A nanobody against a cyclin-dependent kinase regulatory subunit

The target is a eukaryotic cyclin-dependent kinase regulatory subunit, a small partner of the kinases that drive the cell cycle. The site spans two helical stretches, their neighbouring loops and the N-terminal segment.

Target sequence: MPSQQIQYSEKYYDDTYEYRHVILPPDIAKLLPKNRLLSEAEWRGLGVQQSRGWVHYAIHRPEPNILLFRRPKQTDTQQTQNNIVSKQQQSQEQRPVDVLP

The starting nanobody: QVQLVESGGGSVQAGGSLRLSCAASGSTGGIVLMGWFRQAPGKEREGVAALSVDYGIAYYADSVKGRFTVSLDNAKNTVYLQMNSLKPEDTALYYCAALKNIGGDPDEPYNYKYWGQGTQVTVSA

This is the structural model for those sequences.
């Protein structure tokens, strides 16, 4: 019997993106849209749960039930967060936590 | 656990209609997808139609588009399959299935698919 679970790969990386693939049970292959990428609502509706930012970017043609995902790498998180929060504090968002530079 | 009970199967002549029902009971919180699969003798089980619980998106095999409609009554935890314009090749054992997301790693949630016992649909020429 094919796996009854949605399986999530480990993440892998290039210089720009992080990647993963998600393996749907093979018996649902006929339910997938033919030769097009899924929207976020569509792949979430099939039960895939992962954080925001993931994009279904390619079709794995030998096994279409394997969904190929990528998203931009998270870099400079501490410095970027500090800069964003500083701008938002200037926009009058009154917070008890004043940890910004 | 989730228990799934199908009903509505039977015999019908080509061109006829049947309506399948599948009631879910037990620990039904976390079900994200409910739908129908079928298996004819000598063939592998294949997806027929499914409905996402949260997004309301219906998914259909090409062979049934325009003839079958999947729907859900959330108050009764019941998914339906309306089968119109039935053909002999639709003859199969029809199974209800529900996909439930279960806890685990926040980036790798576990899920589990539950199956009903199946209900026979026979379409005569």
């Amino acid at each position: 019997m094919p796996s009854q679970q949605i399986q999530y790969s480990e993440k892998y990386y290039d210089d720009t993106y992080e990647y993963r693939h998600v393996i749907l049970p093979p018996d649902i292959a006929k339910l997938l849209p033919k030769n097009r990428l899924l929207s976020e609502a569509e792949w979430r509706g099939l039960g895939v749960q992962q954080s925001r930012g993931w994009v279904h970017y390619a079709i794995h043609r030998p096994e279409p039930n394997i969904l190929l995902f990528r998203r931009p790498k998270q870099t400079d998180t501490q410095q970027t967060q500090n800069n964003i929060v500083s701008k938002q504090q200037q926009s009058q968002e009154q917070r008890p936590v004043d940890v910004l530079p | 656990q989730v228990q799934l009970v199908e009903s509505g199967g039977g015999s019908v002549q080509a061109g006829g209609s049947l309506r399948l029902s599948c009631a879910a009971s037990g620990s039904t919180g976390g079900i994200v997808l409910m739908g129908w699969f079928r298996q004819a003798p000598g063939k592998e089980r294949e997806g027929v139609a499914a409905l996402s619980v949260d997004y309301g998106i219906a998914y259909y095999a090409d062979s049934v588009k325009g003839r079958f409609t999947v729907s859900l009554d959330n108050a009764k935890n019941t998914v339906y399959l309306q089968m119109n314009s039935l053909k002999p090749e639709d003859t199969a054992l029809y199974y209800c299935a529900a996909l439930k997301n279960i806890g685990g790693d926040p980036d790798e949630p576990y899920n589990y698919k539950y199956w009903g016992q199946g209900t026979q649909v026979t379409v005569s020429a």

Residues are numbered sequentially along each chain, with no antibody numbering scheme. All structures and effects of mutations here are inferred by computation, and none is measured. At the start, the binder's framework meets target Asp27 to Lys30, CDR1 and CDR2 cover the helix from Ala41 to Leu46, and CDR3 reaches Gln5, Ile6, Tyr8, Arg20 and Gln49.

Binder Gly104, in CDR3, has no steady contact with the target. Is predicted binding gained or reduced with G104Y? Reduced, and greatly. The tyrosine finds no lasting partner either, so contacts do not explain the loss; the loop may have no room for a bulky ring.

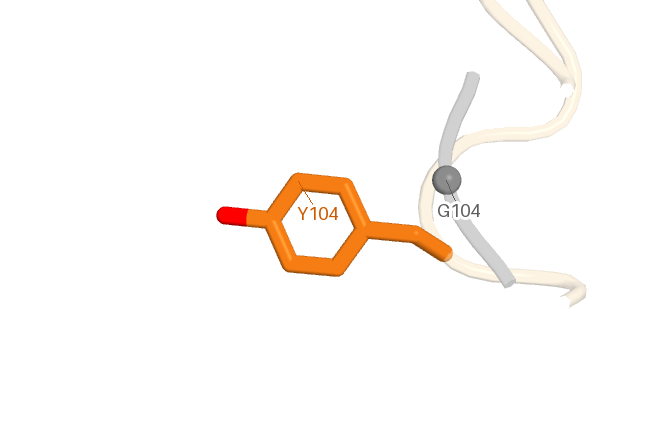
G104Y, with no target residue near enough to draw; close-ups show the old side chain in gray, the new in orange and target residues in blue. Throughout, dashed lines are the polar contacts of just the one model drawn; the text counts only contacts that most of the models share.

Binder Tyr59 lies against target Leu31, Gly45 and Leu46 and hydrogen-bonds to the Glu42 backbone, while binder Leu99 grazes target Ile6, Leu46 and Gly47. Does Y59F/L99I weaken the modelled interaction? Yes, it does. Phe59 rests on Glu42 and Leu46 but has no hydroxyl for the hydrogen bond, and Ile99 only brushes Ile28 and Leu46. Either mutation could be responsible.

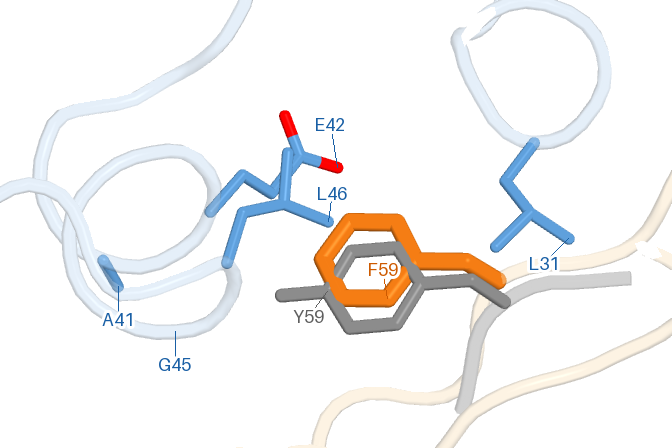
Y59F with target Leu31, Ala41, Glu42, Gly45 and Leu46.

Binder Asp107 hydrogen-bonds through its backbone to target Arg20. Is the D107E candidate predicted to bind more strongly than the best design so far? No, far more weakly. It yields no reliable pose. The charge is unchanged, so this version of the loop may depend on aspartate's shorter shape.

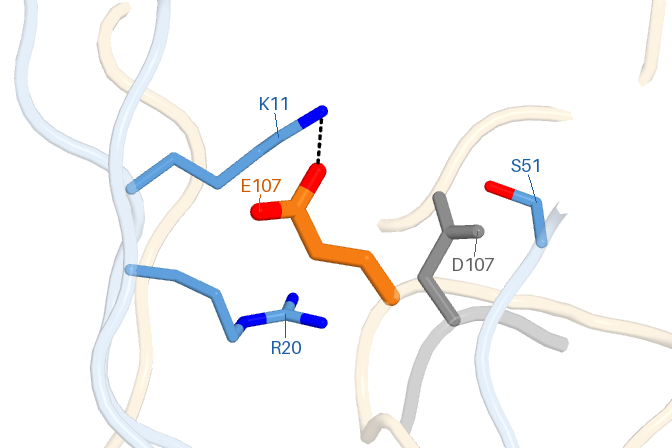
D107E with target Lys11, Arg20 and Ser51.

Is D107V, which replaces that same partner of Arg20, expected to enhance or reduce affinity? It is expected to reduce it sharply. Again the binder cannot be placed with confidence. Both a longer acid and a branched hydrophobe fare badly, perhaps because aspartate helps shape the starting loop.

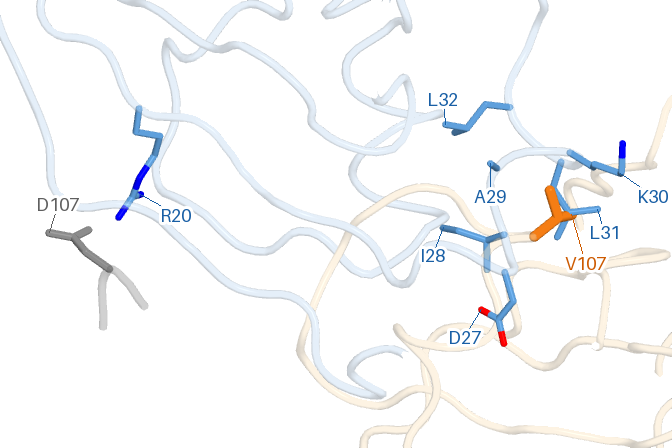
D107V laid onto the earlier pose, with target Arg20 and Asp27 to Leu32.

Y59K replaces the binder ring that covers target Leu31, Gly45 and Leu46 and bonds to Glu42. Is computed binding gained or reduced? Heavily reduced. No dependable pose emerges, and a flexible, charged chain is probably a poor cover for this largely nonpolar patch.

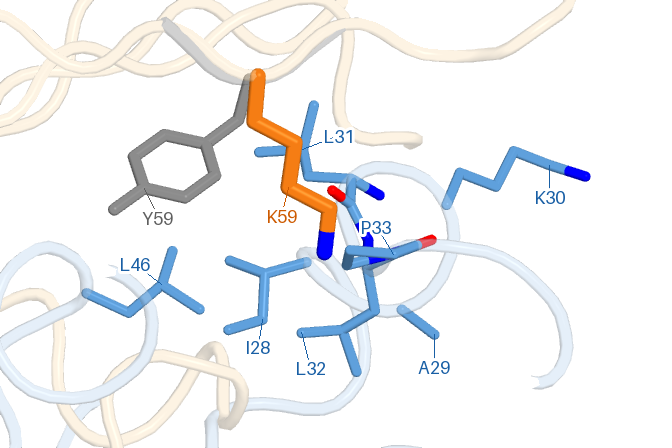
Y59K laid onto the earlier pose, with target Ile28 to Pro33 and Leu46.

Binder Pro106 has no lasting target contact, and its neighbour Asp107 has the backbone bond to Arg20. Does P106R/D107E weaken the predicted interaction? No, the interaction tightens, and this becomes the best design so far. Neither new residue holds a steady contact, and binder Glu46 leaves target Lys30, so contacts do not explain the gain. Since D107E alone fares badly, P106R makes the difference in this pair, possibly by freeing the loop to settle differently.

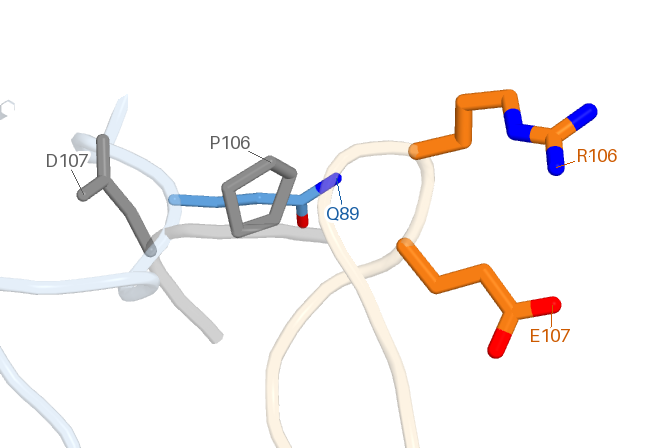
P106R/D107E with the old binder laid onto the new pose, near target Gln89.

Binder Pro109 sits against target Tyr8 and Gln49. Is the P109L candidate a stronger predicted binder than the best design so far? No, weaker. Leucine keeps Gln49 but loses Tyr8, and the pose shifts. Salt bridges form from binder Glu46 to target Lys30 and from binder Asp62 to target Lys34, but apparently do not make up for proline's fit and rigidity.

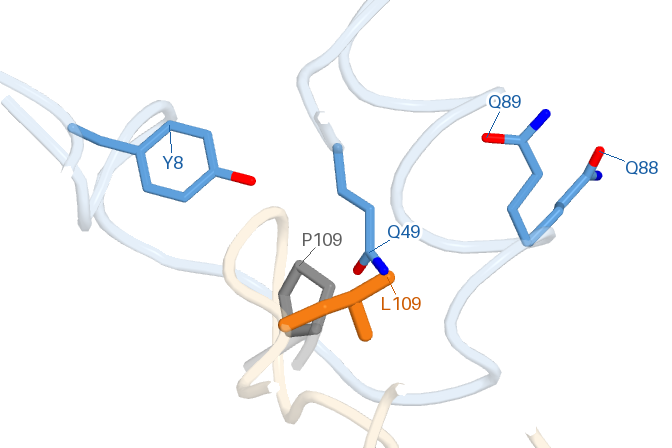
P109L with target Tyr8, Gln49, Gln88 and Gln89.

Binder Lys113 forms a salt bridge with target Asp27. Is K113Y expected to enhance or reduce affinity? To enhance it, and the mutation is carried forward. Tyrosine lies against target Gln4 and Pro25. Binder Glu46 gains a salt bridge to Lys30 and binder Glu107 a hydrogen bond to Ser51, though binder Asn101 no longer packs against Gln49. Aromatic rings sit well on proline, which may be worth more than the lost ion pair.

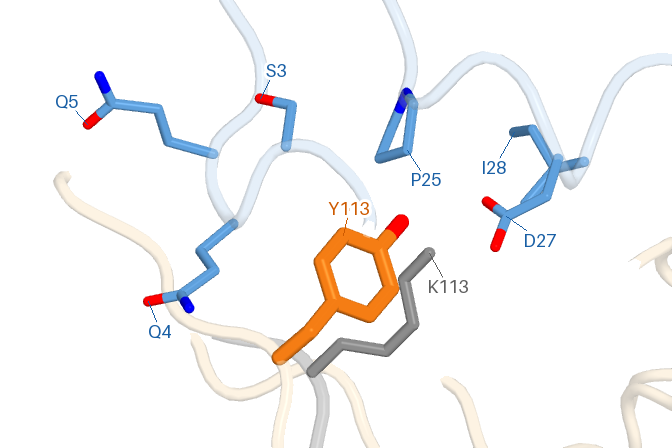
K113Y with target Ser3, Gln4, Gln5, Pro25, Asp27 and Ile28.

Binder Tyr59 still bonds to target Glu42 and covers Gly45 and Leu46, while binder Glu107 now touches Gln50 and bonds to Ser51. Is predicted binding gained or reduced with Y59D/E107Y? Reduced, by a wide margin, with no trustworthy pose. The mutations cannot be separated, although losing the ring for a charge at 59 recalls Y59K.

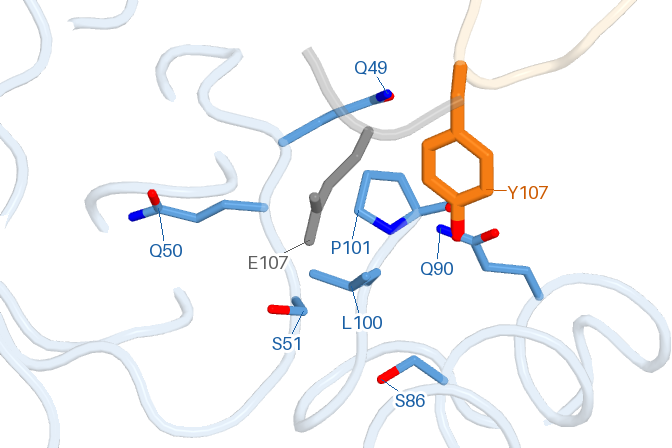
E107Y laid onto the earlier pose, with target residues including Gln49, Gln50 and Ser51.

Does E107R, which reverses the charge of the binder residue touching target Gln50 and Ser51, weaken the modelled interaction? No, it is essentially unaffected, and glutamate stays. Arginine has no steady partner. The binder's Glu46 and Glu108 lose Lys30 and Tyr8, while its Asp62, Asn101 and Pro109 pick up target Lys34, Gln49 and Leu100. These exchanges may cancel, and the acid at 107 seems dispensable in this loop.

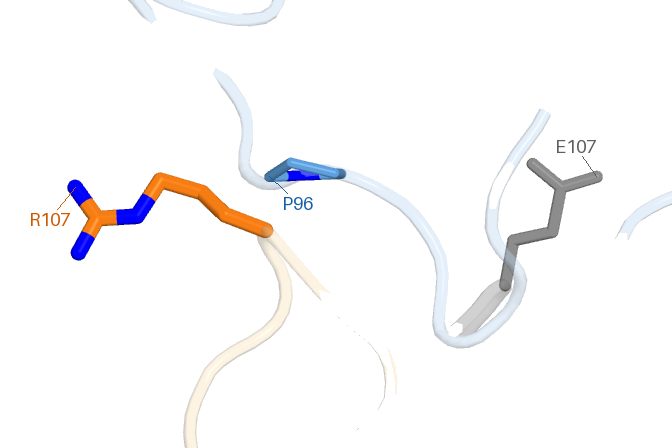
E107R with the old binder laid onto the new pose, near target Pro96.

Binder Asn111 nestles against target Ile6 and hydrogen-bonds to its backbone. Is the N111Y candidate predicted to bind more strongly than the best design so far? No, much more weakly. Tyrosine touches Ile6, Gly47 and Gln49 and bonds to Gln49, but the Ile6 backbone bond goes, as does a salt bridge from binder Glu108 to target Arg20. The wider reach seems a poor substitute for a small, well-placed amide.

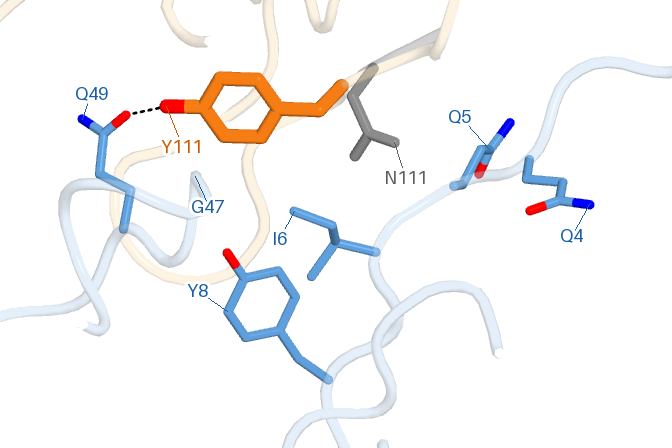
N111Y with target Gln4, Gln5, Ile6, Tyr8, Gly47 and Gln49.

Binder Gly104 now just grazes target Gln49. Is G104S expected to enhance or reduce affinity? Neither, so glycine remains. Serine makes no persistent contact. Set beside G104Y, tried in the earlier loop, this suggests that a small side chain fits where a large one may not.

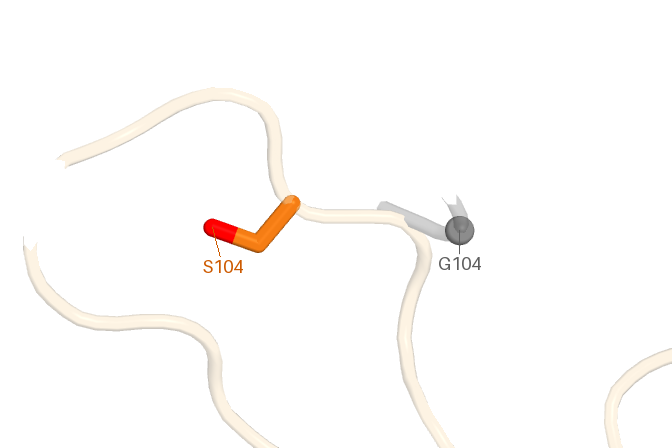
G104S with the old binder laid onto the new pose and no target residue near enough to draw.

Binder Asn101 hydrogen-bonds to target Gln49. Is computed binding gained or reduced with N101L? Gained, and this candidate becomes the best design so far. Leucine only skims target Gly47 and Gln49. Binder Asn111 adds a backbone hydrogen bond to Gln5, while binder Glu107 loses its bond to Ser51. The benefit may be indirect, through better seating of CDR3.

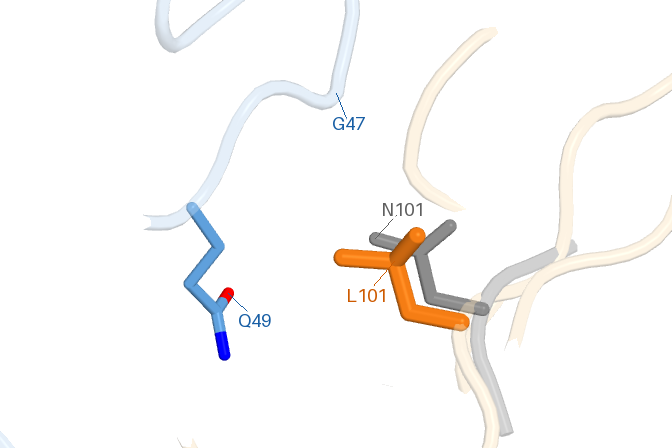
N101L with target Gly47 and Gln49.

Binder Leu99 lightly touches target Ile6, Leu46 and Gly47. Does L99I on its own weaken the predicted interaction? Yes, it weakens it. Isoleucine brushes only Leu46, and binder Glu108 loses a backbone-to-backbone bond with Gln49. Branching close to the main chain may disturb the loop's base. The earlier loss with Y59F/L99I therefore cannot simply be charged to the missing hydroxyl.

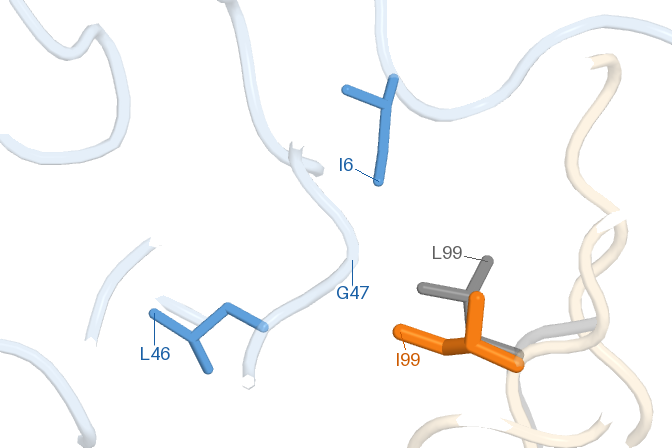
L99I with target Ile6, Leu46 and Gly47.

Binder Asn111 now rests on target Gln5 and Ile6 and hydrogen-bonds to both. Is the N111D candidate a stronger predicted binder than the best design so far? No, far weaker. Aspartate keeps the packing and the Ile6 bond but loses the Gln5 bond. Binder Gly104 and Arg106 also lose backbone bonds to Gln49, and Glu107 leaves Gln50. With the size nearly unchanged, the likely cause is a charge in place of the neutral amide.

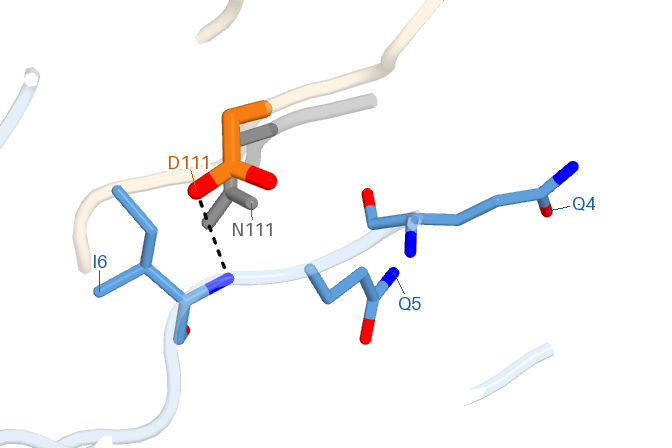
N111D with target Gln4, Gln5 and Ile6.

Binder Asp105 makes only glancing contact with target Gln49. Is D105S expected to enhance or reduce affinity? Neither, and aspartate is kept. Serine's backbone bonds to Gln49, while binder Asn111 stops packing against Gln5, which may be an even trade.

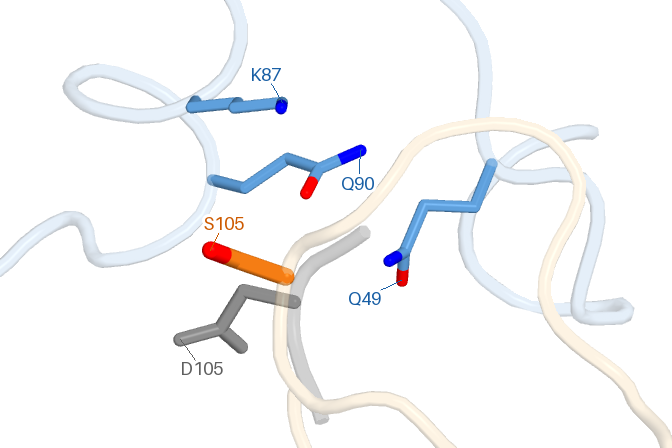
D105S with target Gln49, Lys87 and Gln90.

Binder Tyr113 lies on target Pro25. Is predicted binding gained or reduced with Y113K, which restores the original lysine? Strongly reduced. Lysine regains the Asp27 salt bridge and touches Ile28, but the pose shifts. Binder Gly104, Arg106 and Glu107 lose their hold on Gln49 and Gln50, and binder Glu108 comes close to the like-charged target Glu10. The ring probably helps position the whole loop.

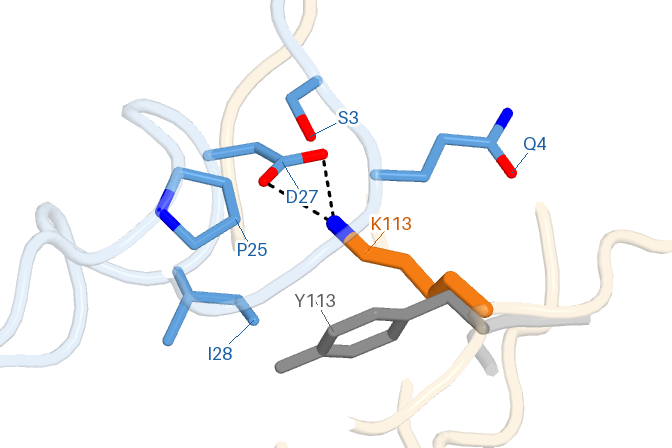
Y113K with target Ser3, Gln4, Pro25, Asp27 and Ile28.

The best design overall carries N101L/P106R/D107E/K113Y. It has a confidently modelled interface and is predicted to bind far better than the start.

Its sequence: QVQLVESGGGSVQAGGSLRLSCAASGSTGGIVLMGWFRQAPGKEREGVAALSVDYGIAYYADSVKGRFTVSLDNAKNTVYLQMNSLKPEDTALYYCAALKLIGGDREEPYNYYYWGQGTQVTVSA

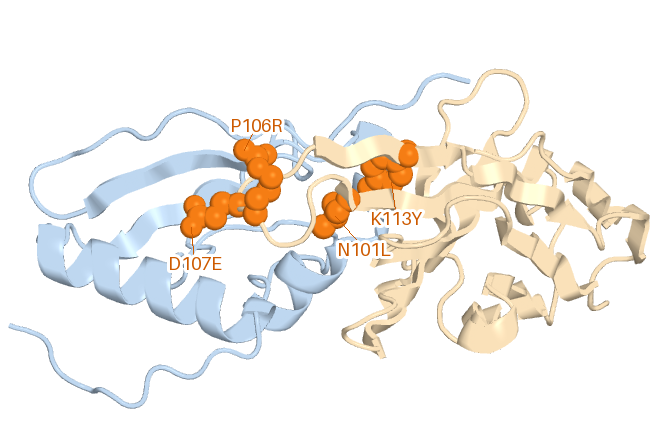
The final complex, with the target in pale blue, the binder in pale orange and side chains that differ from the start as orange spheres.

What does this target want from a binder? The predictions favor an aromatic ring at binder position 113 against target Pro25, a neutral asparagine at 111 bonding to Gln5 and Ile6, and tyrosine at 59 over Leu46, bonding to the Glu42 backbone. They favor a CDR3 whose main chain meets target Gln49, with leucine at 99 and 101, a small residue at 104, proline at 109, and Arg106 together with Glu107, although arginine also serves at 107 in that setting.

Other contacts persist but are never tested by mutation. Binder Phe37, Arg45 and Gly47 hold target Asp27 and Ile28, and binder Leu33, Ser52, Tyr55 and Ile57 cover the helix from Ala41 to Leu46. In the final model, binder Asp62 and Glu108 also pair with target Lys34 and Arg20.

The predictions argue against a charge at binder position 59 or 111, a large ring at 104 or 111, isoleucine at 99, and glutamate or valine at 107 while Pro106 remains. They also caution against choosing a residue for one salt bridge or hydrogen bond, since both Lys113 and Asn101 make such a contact and both are outdone by residues that lack it.